# Reading a Nanobody Interface: Mutations Against a PTS IIB Subunit

The target is the PTS sugar transporter subunit IIB from *Erysipelothrix* sp., part of a bacterial system that phosphorylates sugars as it imports them. The binder is a nanobody of 124 residues.

Target sequence: MIKILCACASGAGSSLLMEMATKKALKSLGVSDSDMKVDHCPLGEAKGQYKQYDALLVGKNFADGSDFVKIAESGFPVLGIRNMMSKDEIAAAIDASGILK

Starting nanobody: QVQLVESGGGSVQAGGSLRLSCAASGSTSGIDAVAWFRQAPGKGREGVAVIYDDKDYADAVKGRFTISQDNAKNTLYLQMNSLKPEDTAMYYCAAIRLISSGPYDPPTSATEYWGQGTQVTVSS

Here is the predicted structure of the unmutated complex.
Amino acid sequence: MIKILCACASGAGSSLLMEMATKKALKSLGVSDSDMKVDHCPLGEAKGQYKQYDALLVGKNFADGSDFVKIAESGFPVLGIRNMMSKDEIAAAIDASGILK
Amino acid sequence: QVQLVESGGGSVQAGGSLRLSCAASGSTSGIDAVAWFRQAPGKGREGVAVIYDDKDYADAVKGRFTISQDNAKNTLYLQMNSLKPEDTAMYYCAAIRLISSGPYDPPTSATEYWGQGTQVTVSS
Repeated sequence: MIKILCACASGAGSSLLMEMATKKALKSLGVSDSDMKVDHCPLGEAKGQYKQYDALLVGKNFADGSDFVKIAESGFPVLGIRNMMSKDEIAAAIDASGILK
Repeated sequence: QVQLVESGGGSVQAGGSLRLSCAASGSTSGIDAVAWFRQAPGKGREGVAVIYDDKDYADAVKGRFTISQDNAKNTLYLQMNSLKPEDTAMYYCAAIRLISSGPYDPPTSATEYWGQGTQVTVSS
């Protein structure tokens, strides 16, 4: 089971899209639907939840925020994504991170 | 500037089917995604189905609900089969425009347009 948390700026509709793109990215890397869990939360709530997951995806514009830098410095995978709706970009970031190995 | 109007709700027995429609008017250019959401009494609103490149569904409705759209009519549909009492909710359609600062920049926010909702009631 691979567990991904998407920290996004809000909106119930846009959060659903980010989750869908992330699920498609994992499928393109060979992860079956039954072996993945993709959730979302507001940006400010990520630091209270991320430990329940294997990686944290954030918009690249927010990845330099002090909370996310501290999380990354602790060794937890934090992936900055330019287009959170792009399955190809997300797949490349997940693959490069090595979390599926 | 996008107006959405849902229709097709009603009361059905468990195991029945309904087809919801969502007619869009106004300036629909630049819409990136269209979706159905629902809200049961006393619960938060949840996503049901979305079209953004491909279709996707909440786990609770996979295999029973089908989202589709007719671009010539600017209409979004939700075909709901094998309905269960737990599908009872107000159903909303939504259109989502992603906002970025430039054509190659990542989105920084979204504009969401919502309909008024149509009630679906499934009795056992």

Numbering runs sequentially along each chain, so nanobody positions do not follow an antibody numbering scheme. Structures and outcomes alike are computed by a model, and no experiment has confirmed any of them.

## The site and the starting interface

The nanobody sits over a target helix that carries A12, G13, L16, L17, M20 and K24, and over two nearby loops, one with S10 and G11, the other with R82, N83 and M85. The surface is mixed: greasy side chains, exposed glycine backbone and several lysines.

In the starting design, A33 in CDR1, V50 in CDR2 and I96 in CDR3 cover target L17, with V50 also reaching M20. Framework F37 rests against A12, G13 and L16. Y52 in CDR2 and L98 in CDR3 both meet target M85. D54 in CDR2 forms a salt bridge with target K24. In CDR3, P106 lies against target R82, while E112 touches G11 and hydrogen-bonds to the backbone of G13 and S14.

Each variant below is built on the incumbent, the best design so far. Before reading each outcome, try to predict it.

## Y52V

Y52 sits in CDR2, where its aromatic ring covers target M85. The mutation puts a small, branched aliphatic side chain in its place.

Y52V in the binder: likely on par with the incumbent, which stays as it was. V52 loses M85 and makes only slight contact with target L17. The contacts do not show what makes up for the lost ring.

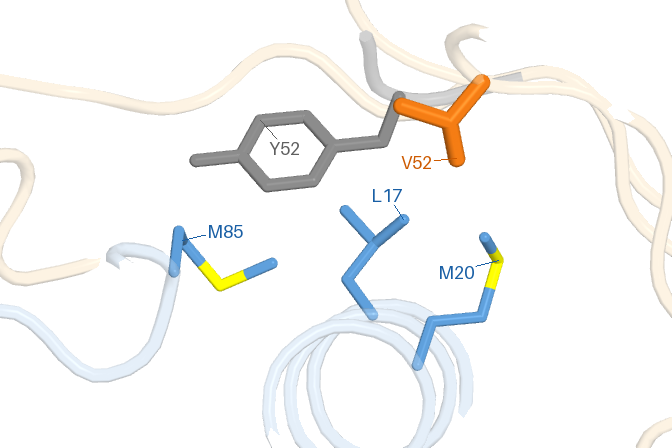
Close-up of Y52V near target L17, M20 and M85, with the old side chain in gray, the new one in orange and the target's residues in blue. Throughout, dashed lines are the polar contacts of just the one model drawn; a bond that most other predictions lack is treated as absent in the text.

## Y52L

The same tyrosine, with the same contact to target M85, now becomes leucine, which is longer than valine but still lacks a ring and a hydroxyl.

Regarding the target, the Y52L variant is predicted to be as good a binder as the incumbent, so nothing is carried forward. L52 keeps the contact with M85, as a flexible greasy side chain plausibly can. Elsewhere, the binder's D56 gains a salt bridge with target K24, but its D59 now lies close to target D33, a pairing of like charges.

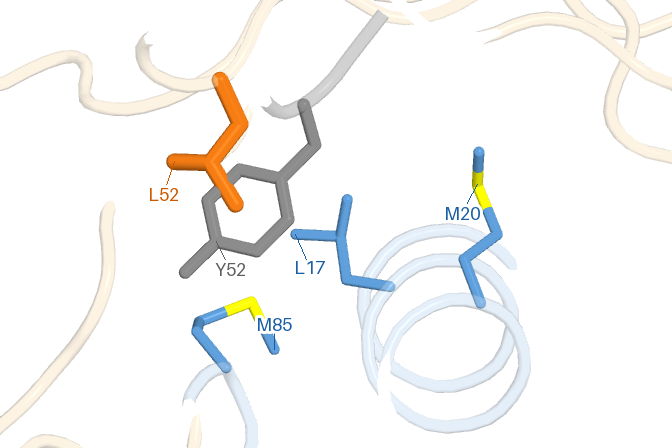
Close-up of Y52L near target L17, M20 and M85.

## V50T/D54T/P107Q

Two of these mutations are in CDR2. V50 covers target L17 and M20, and D54 holds the salt bridge with K24. The third is in CDR3, where P107 lightly touches target R82 and N83.

V50T/D54T/P107Q is likely, relative to the incumbent, neutral for binding the target, and the incumbent stays. The model does not place the three new side chains with confidence, so their contacts cannot be read. On paper, threonine gives up grease at 50 and charge at 54, but the result cannot be divided among the three.

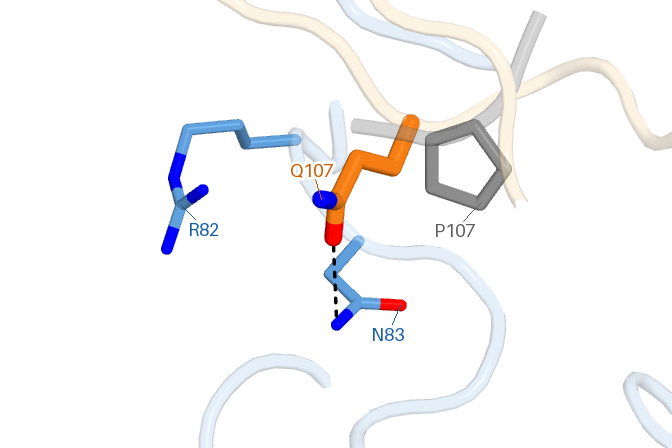
Close-up of P107Q near target R82 and N83.

## Y52F/T108R/E112I

Y52F removes only the hydroxyl from the ring over target M85. T108R, in CDR3, puts a long positive side chain where threonine lightly touches target A9 and N61. E112I replaces the acid that touches G11 and hydrogen-bonds to the backbone of G13 and S14.

When Y52F/T108R/E112I is introduced, the modelled complex with the target is weaker, and the incumbent stays. None of the new side chains is placed reliably. Isoleucine cannot make the side-chain hydrogen bonds of E112, which may contribute, though the three mutations are not separated here.

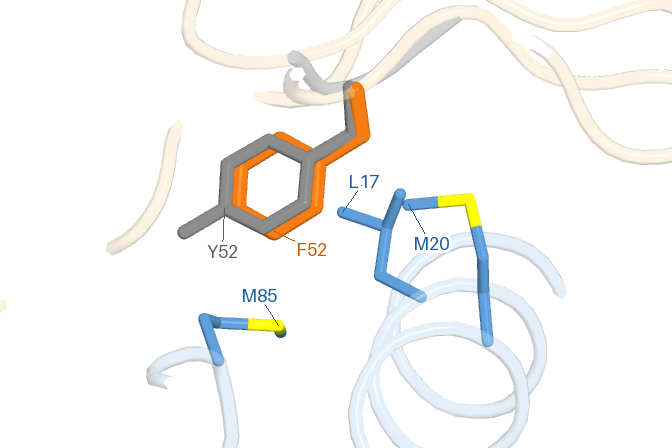
Close-up of Y52F, laid onto the earlier design's pose, near target L17, M20 and M85.

## D59N/P107K/T108V

D59, in CDR2, has no steady contact with the target. In CDR3, P107 lightly touches target R82 and N83, and T108 does the same with A9 and N61. The mutations remove a negative charge, add a positive one and swap a polar side chain for a greasy one.

D59N/P107K/T108V is expected to improve binding, and it becomes the new incumbent. N59 hydrogen-bonds to target D33 and lies against it. K107 pairs backbone to backbone with R82 and M84 and rests on N83, while V108 covers G59, F62 and R82. Y52 also gains a hydrogen bond to N83. A likely factor is that asparagine, unlike aspartate, brings no like charge to D33, but the share of each mutation is unknown.

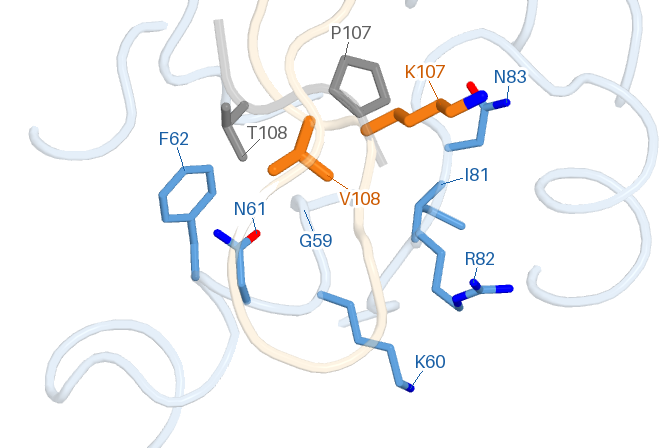
Close-up of T108V and P107K near target G59, K60, N61, F62, I81, R82 and N83.

## S109G

S109, in CDR3, makes slight contact with target S10 and M84. Glycine removes its side chain altogether.

Predicted binding to the target under S109G is impaired, and the incumbent stays. G109 has the same slight contacts as the serine, so the contacts do not explain the loss.

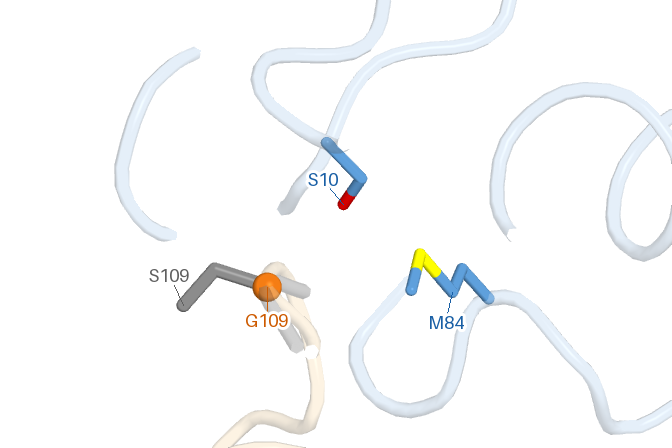
Close-up of S109G near target S10 and M84.

## Y52F/G102S/K107D

Y52 now hydrogen-bonds to target N83 as well as covering M85. G102, in CDR3, has no steady contact. K107 has its backbone pairing with R82 and M84 and its contact with N83. The mutations remove a hydroxyl, add a small polar side chain and reverse a charge.

Y52F/G102S/K107D in the binder: likely a poorer binder than the incumbent, which stays. F52 still covers N83 and M85 but has lost the hydrogen bond, as expected without a hydroxyl. D107 keeps only a slight contact with F62, and N59 loses its hydrogen bond to D33. The mutations came together, so the loss cannot be assigned to one.

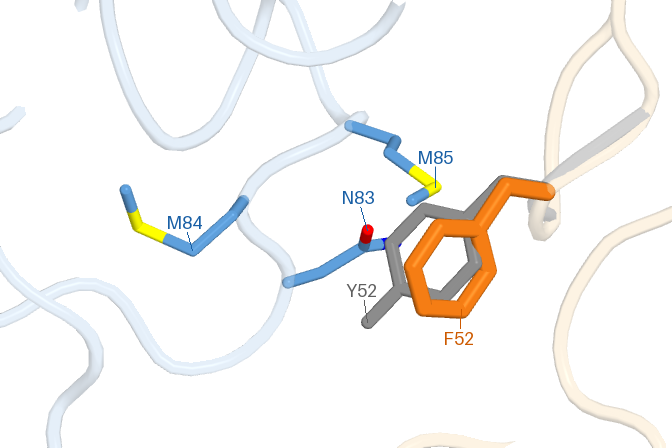
Close-up of Y52F, with the old binder laid onto the new pose, near target N83, M84 and M85.

## P106V

P106, in CDR3, lies against target N61. Valine is similar in size and also greasy, but lacks proline's rigid ring.

Regarding the target, the P106V variant is predicted to be a better binder than the incumbent, and it takes over that place. V106 keeps N61 and adds R82. Because this mutation stands alone, the gain belongs to it, and the broader contact is a plausible reason.

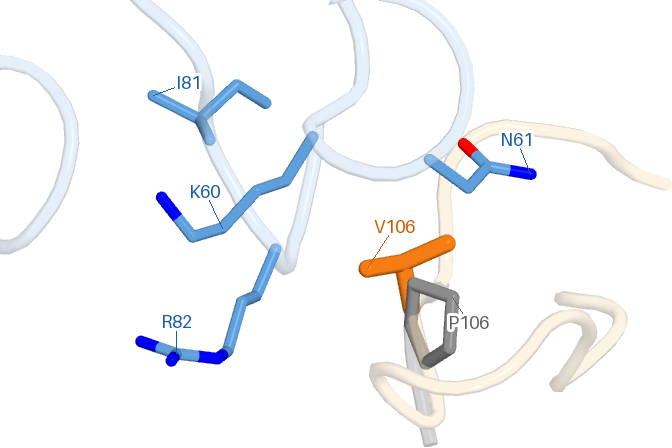
Close-up of P106V near target K60, N61, I81 and R82.

## T28I/Y52F/S109L

T28, in CDR1, has no steady contact. Y52 has its hydrogen bond to target N83 and its packing on M85, and S109 has slight contact with S10 and M84. All three mutations make the binder greasier.

T28I/Y52F/S109L is likely, relative to the incumbent, detrimental to binding the target, and the incumbent stays. I28 still has no steady contact, F52 keeps M85 without the hydrogen bond, and L109 turns to F62. The salt bridge between the binder's D56 and target K24 is also gone. Lost polar contacts may outweigh the added grease, but no single mutation can be blamed.

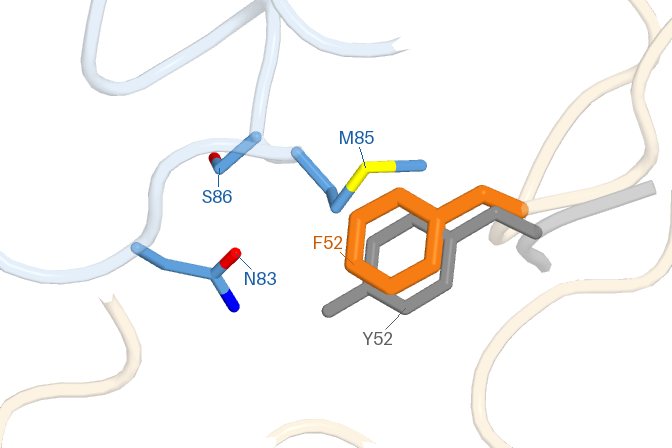
Close-up of Y52F near target N83, M85 and S86.

## S109G, on the P106V background

The serine-to-glycine change returns, now with V106 beside it in CDR3. S109 still has only slight contact with target S10 and M84.

When S109G is introduced, the modelled complex with the target is weaker, and the incumbent stays. G109's own contacts do not change. Elsewhere, the backbone of K55 loses a hydrogen bond to target K24, and L98 loses its contact with M84. Glycine's extra flexibility might disturb the loop, but the contacts do not establish that.

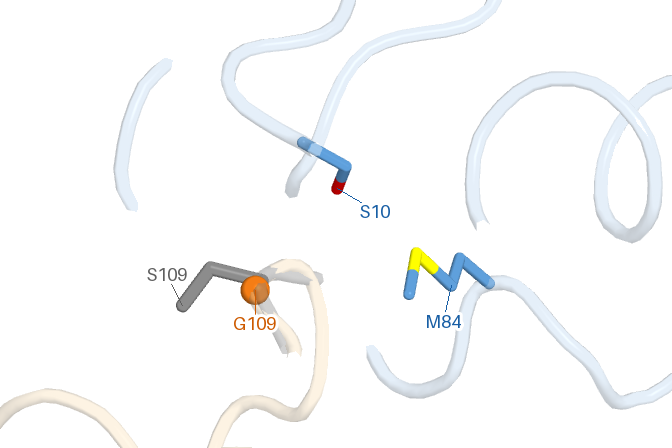
Close-up of S109G on the P106V background, near target S10 and M84.

## Y57V/S101N/S109G

Y57, in CDR2, lightly touches target M20. S101 and S109, both in CDR3, have slight contact with N61 and with S10 and M84, respectively. The mutations trade an aromatic ring for a small aliphatic side chain, lengthen a polar one and remove a third.

Y57V/S101N/S109G is expected to improve binding, and it becomes the new incumbent. All three positions now make backbone hydrogen bonds: V57 to target K24, N101 to N61 and G109 to S10. D56 gains a salt bridge with K87, while D54 loses its own to the same lysine. S109G fared worse alone, so its effect seems to depend on its surroundings. The contacts do not show which partner matters.

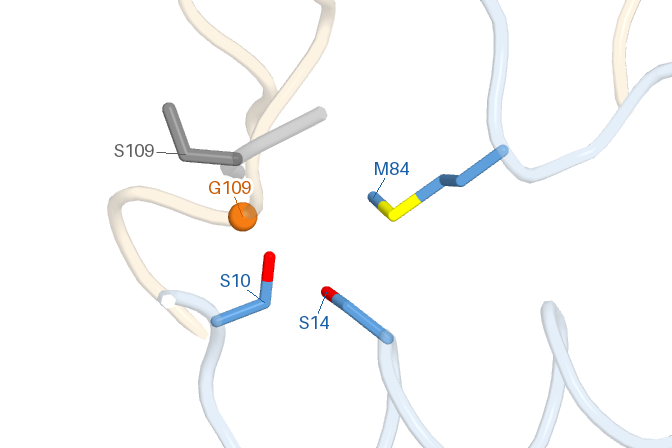
Close-up of S109G, made with Y57V and S101N, near target S10, S14 and M84.

## G102V/V108T/A110G

All three mutations are in CDR3. G102 lightly touches target N61, V108 covers F62, and A110 has no steady contact. V108T restores the threonine of the starting design.

Predicted binding to the target under G102V/V108T/A110G is improved, and this variant becomes the incumbent. V102 still has only slight contact with N61, T108 lightly touches S10 and M84, and G110 has no steady contact. Y52 regains its hydrogen bond to N83, but N101 loses its own to N61. These mixed changes do not clearly explain the gain.

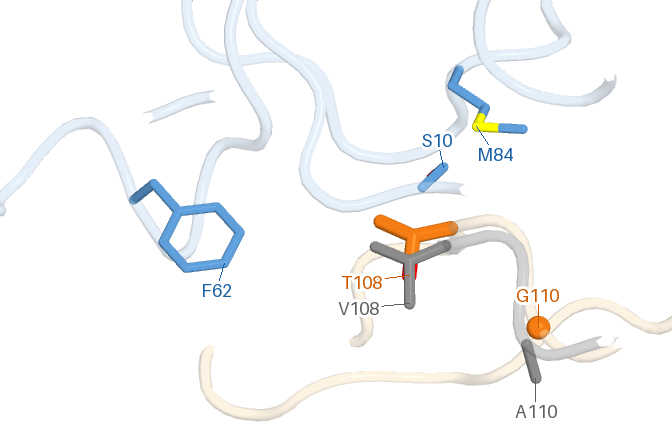
Close-up of V108T and A110G near target S10, F62 and M84.

## Y104R/G109L/E112M

Y104, in CDR3, covers target K60 and N61 and hydrogen-bonds to D64. G109 has its backbone hydrogen bond to S10. E112 touches G11 and G13 and hydrogen-bonds to S14 and to the backbone of G13 and S14. The mutations bring in a positive charge, a bulky greasy side chain and an uncharged one.

Y104R/G109L/E112M in the binder: likely a far poorer binder than the incumbent, which stays. The model places none of the new side chains with confidence. Methionine cannot replace glutamate's charge or its hydrogen bonds, a likely part of a loss that the three mutations share.

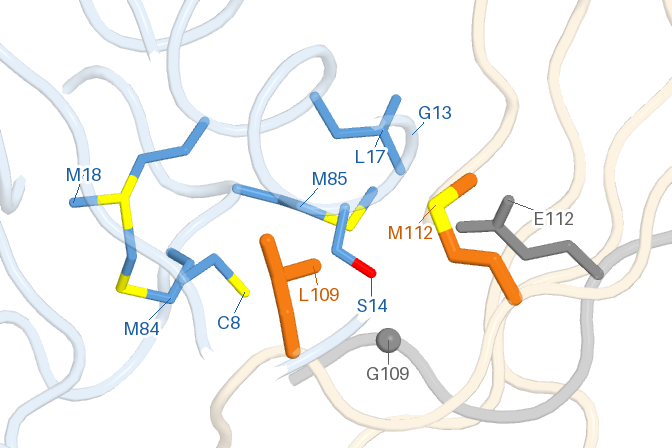
Close-up of E112M and G109L near target C8, G13, S14, L17, M18, M84 and M85.

## Y52G/V57I/V106D

Y52 hydrogen-bonds to target N83 and covers N83 and M85. V57 has its backbone hydrogen bond to K24, and V106 lies against G59, K60, N61 and R82. The mutations remove a ring, slightly enlarge an aliphatic side chain and place a charge where valine was.

Regarding the target, the Y52G/V57I/V106D variant is predicted to be a far worse binder than the incumbent, which stays. The pose shifts. G52 has only slight contact with M85, and D106 has no steady contact, while I57 keeps the hydrogen bond to K24. Losing greasy surface at 52 and 106 is a likely cause, though the two are not separated.

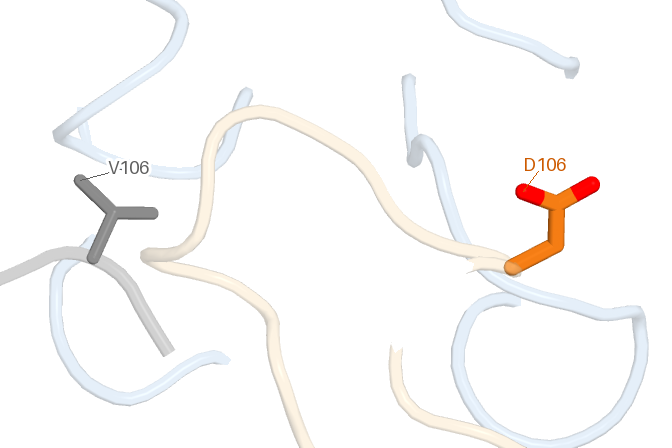
Close-up of V106D, with the old binder laid onto the new pose and no target residue close enough to be drawn.

## V57P/Y104R/T108L

V57 and Y104 have the contacts just described: the backbone hydrogen bond to target K24, and the cover over K60 and N61 with a hydrogen bond to D64. T108 lightly touches S10 and M84.

V57P/Y104R/T108L is likely, relative to the incumbent, strongly detrimental to binding the target, and the incumbent stays. P57 has no steady contact. R104 forms a salt bridge with D64 and a backbone hydrogen bond to R82, and L108 covers G59 and F62. New contacts, even a salt bridge, do not guarantee a better prediction. Arginine also brings positive charge near K60, a possible cost.

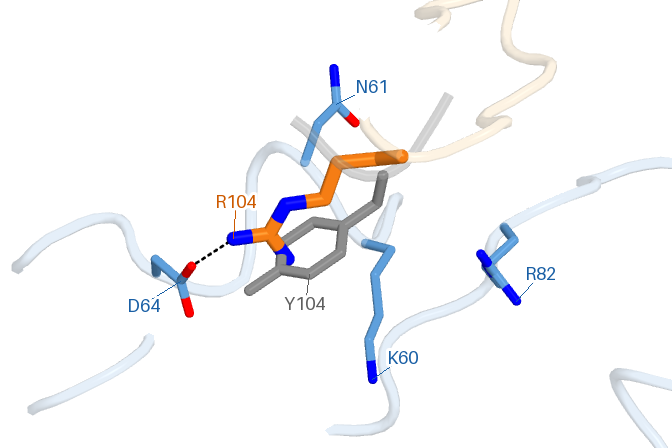
Close-up of Y104R near target K60, N61, D64 and R82.

## Y52M/N59W/D105W

Y52 has its contacts with target N83 and M85. N59 lies against K27 and hydrogen-bonds to D33. D105, in CDR3, lightly touches R82. The mutations replace a ring with a flexible greasy side chain and put two bulky aromatics in place of smaller polar residues.

When Y52M/N59W/D105W is introduced, the modelled complex with the target is much weaker, and the incumbent stays. No new side chain is placed reliably. The bulk of tryptophan may be hard to fit in place of asparagine or aspartate, but the mutations are not separated.

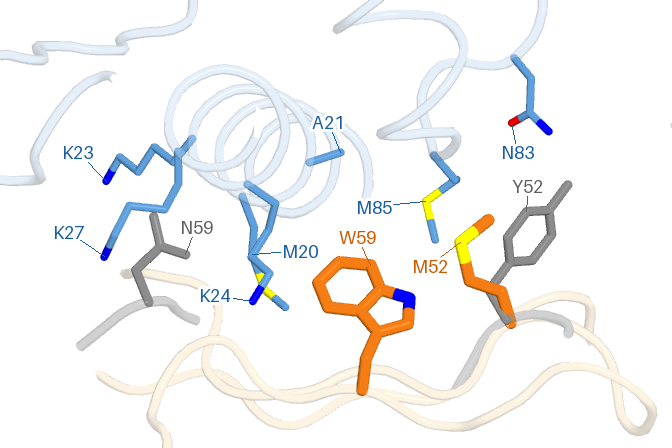
Close-up of N59W and Y52M, laid onto the earlier design's pose, near target M20, A21, K23, K24, K27, N83 and M85.

## E112Q

E112 still touches target G11 and G13 and hydrogen-bonds to S14 and to the backbone of G13 and S14. Glutamine is nearly the same size and can also hydrogen-bond, but it is uncharged.

E112Q is expected to weaken binding greatly, and the incumbent stays. Q112 is not placed with confidence. Since this mutation stands alone and keeps size and polarity, the negative charge itself is probably important here.

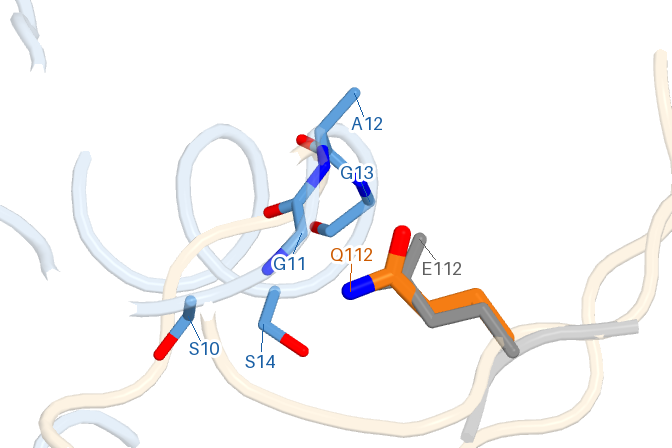
Close-up of E112Q, laid onto the earlier design's pose, near target S10, G11, A12, G13 and S14.

## P103I/T108L/G109S

All three mutations are in CDR3. P103 lightly touches target N61, T108 does the same with S10 and M84, and G109 has its backbone hydrogen bond to S10. G109S restores the starting serine.

Predicted binding to the target under P103I/T108L/G109S is severely impaired, and the incumbent stays. None of the three new residues has a steady contact, and Y104 loses both K60 and its hydrogen bond to D64. The loop's contacts are broadly disrupted, but the cause cannot be traced to one mutation.

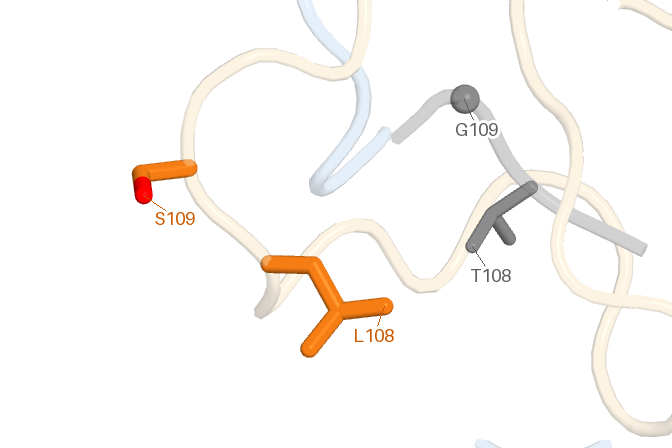
Close-up of G109S and T108L, with the old binder laid onto the new pose and no target residue close enough to be drawn.

## The final design

The overall best is the G102V/V108T/A110G variant, which also carries D59N, P107K, P106V, Y57V, S101N and S109G. It is predicted to be a far better binder than the starting design.

Final nanobody: QVQLVESGGGSVQAGGSLRLSCAASGSTSGIDAVAWFRQAPGKGREGVAVIYDDKDVANAVKGRFTISQDNAKNTLYLQMNSLKPEDTAMYYCAAIRLISNVPYDVKTGGTEYWGQGTQVTVSS

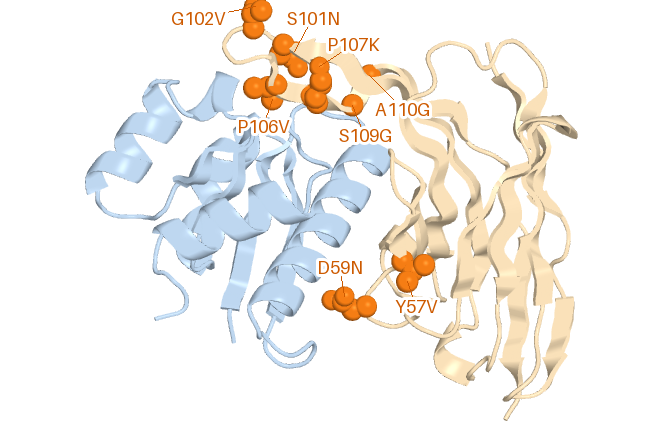
The whole final complex, with the target in pale blue, the binder in pale orange and the side chains that differ from the start shown as orange spheres.

## What this target wants from a binder

The predictions favor an acid at 112 above all. Glutamate there meets target G11, G13 and S14, and isoleucine, methionine and glutamine all fare worse. Only glutamine was tried alone, and it makes the clearest case for the charge.

At 106, they favor a compact greasy side chain against target N61 and R82. Valine beats proline on its own, while aspartate appears only in a failing combination. At 104, tyrosine suits the patch of K60, N61 and D64. Arginine fails there twice, each time in company.

Position 52 depends on context. Valine and leucine match tyrosine in the starting design, but once tyrosine hydrogen-bonds to target N83, every variant that replaces it does worse, always with other mutations present. Keeping the tyrosine is the safer choice.

Around the target's lysines, the favored pattern is a negative charge at 56, facing K24 and K87, and a backbone hydrogen bond from 57 to K24. Valine and isoleucine both keep that bond, whereas proline loses it. At 59, a neutral asparagine suits target D33 better on paper than an aspartate, and tryptophan is best avoided, though neither change was tested alone.

Small greasy residues at 33, 35 and 50, with F37, cover target L17 and its neighbors. Of these, only 50 was varied, without a clear effect. At 107, lysine appears in a winning combination and aspartate in a losing one.

Glycine at 109 needs the right surroundings: it hurts alone but belongs to the best design. Leucine at 108 or 109 appears only in losing combinations. The broader lesson is to protect the anchors, change their neighbors cautiously, and test combined mutations singly before crediting any of them.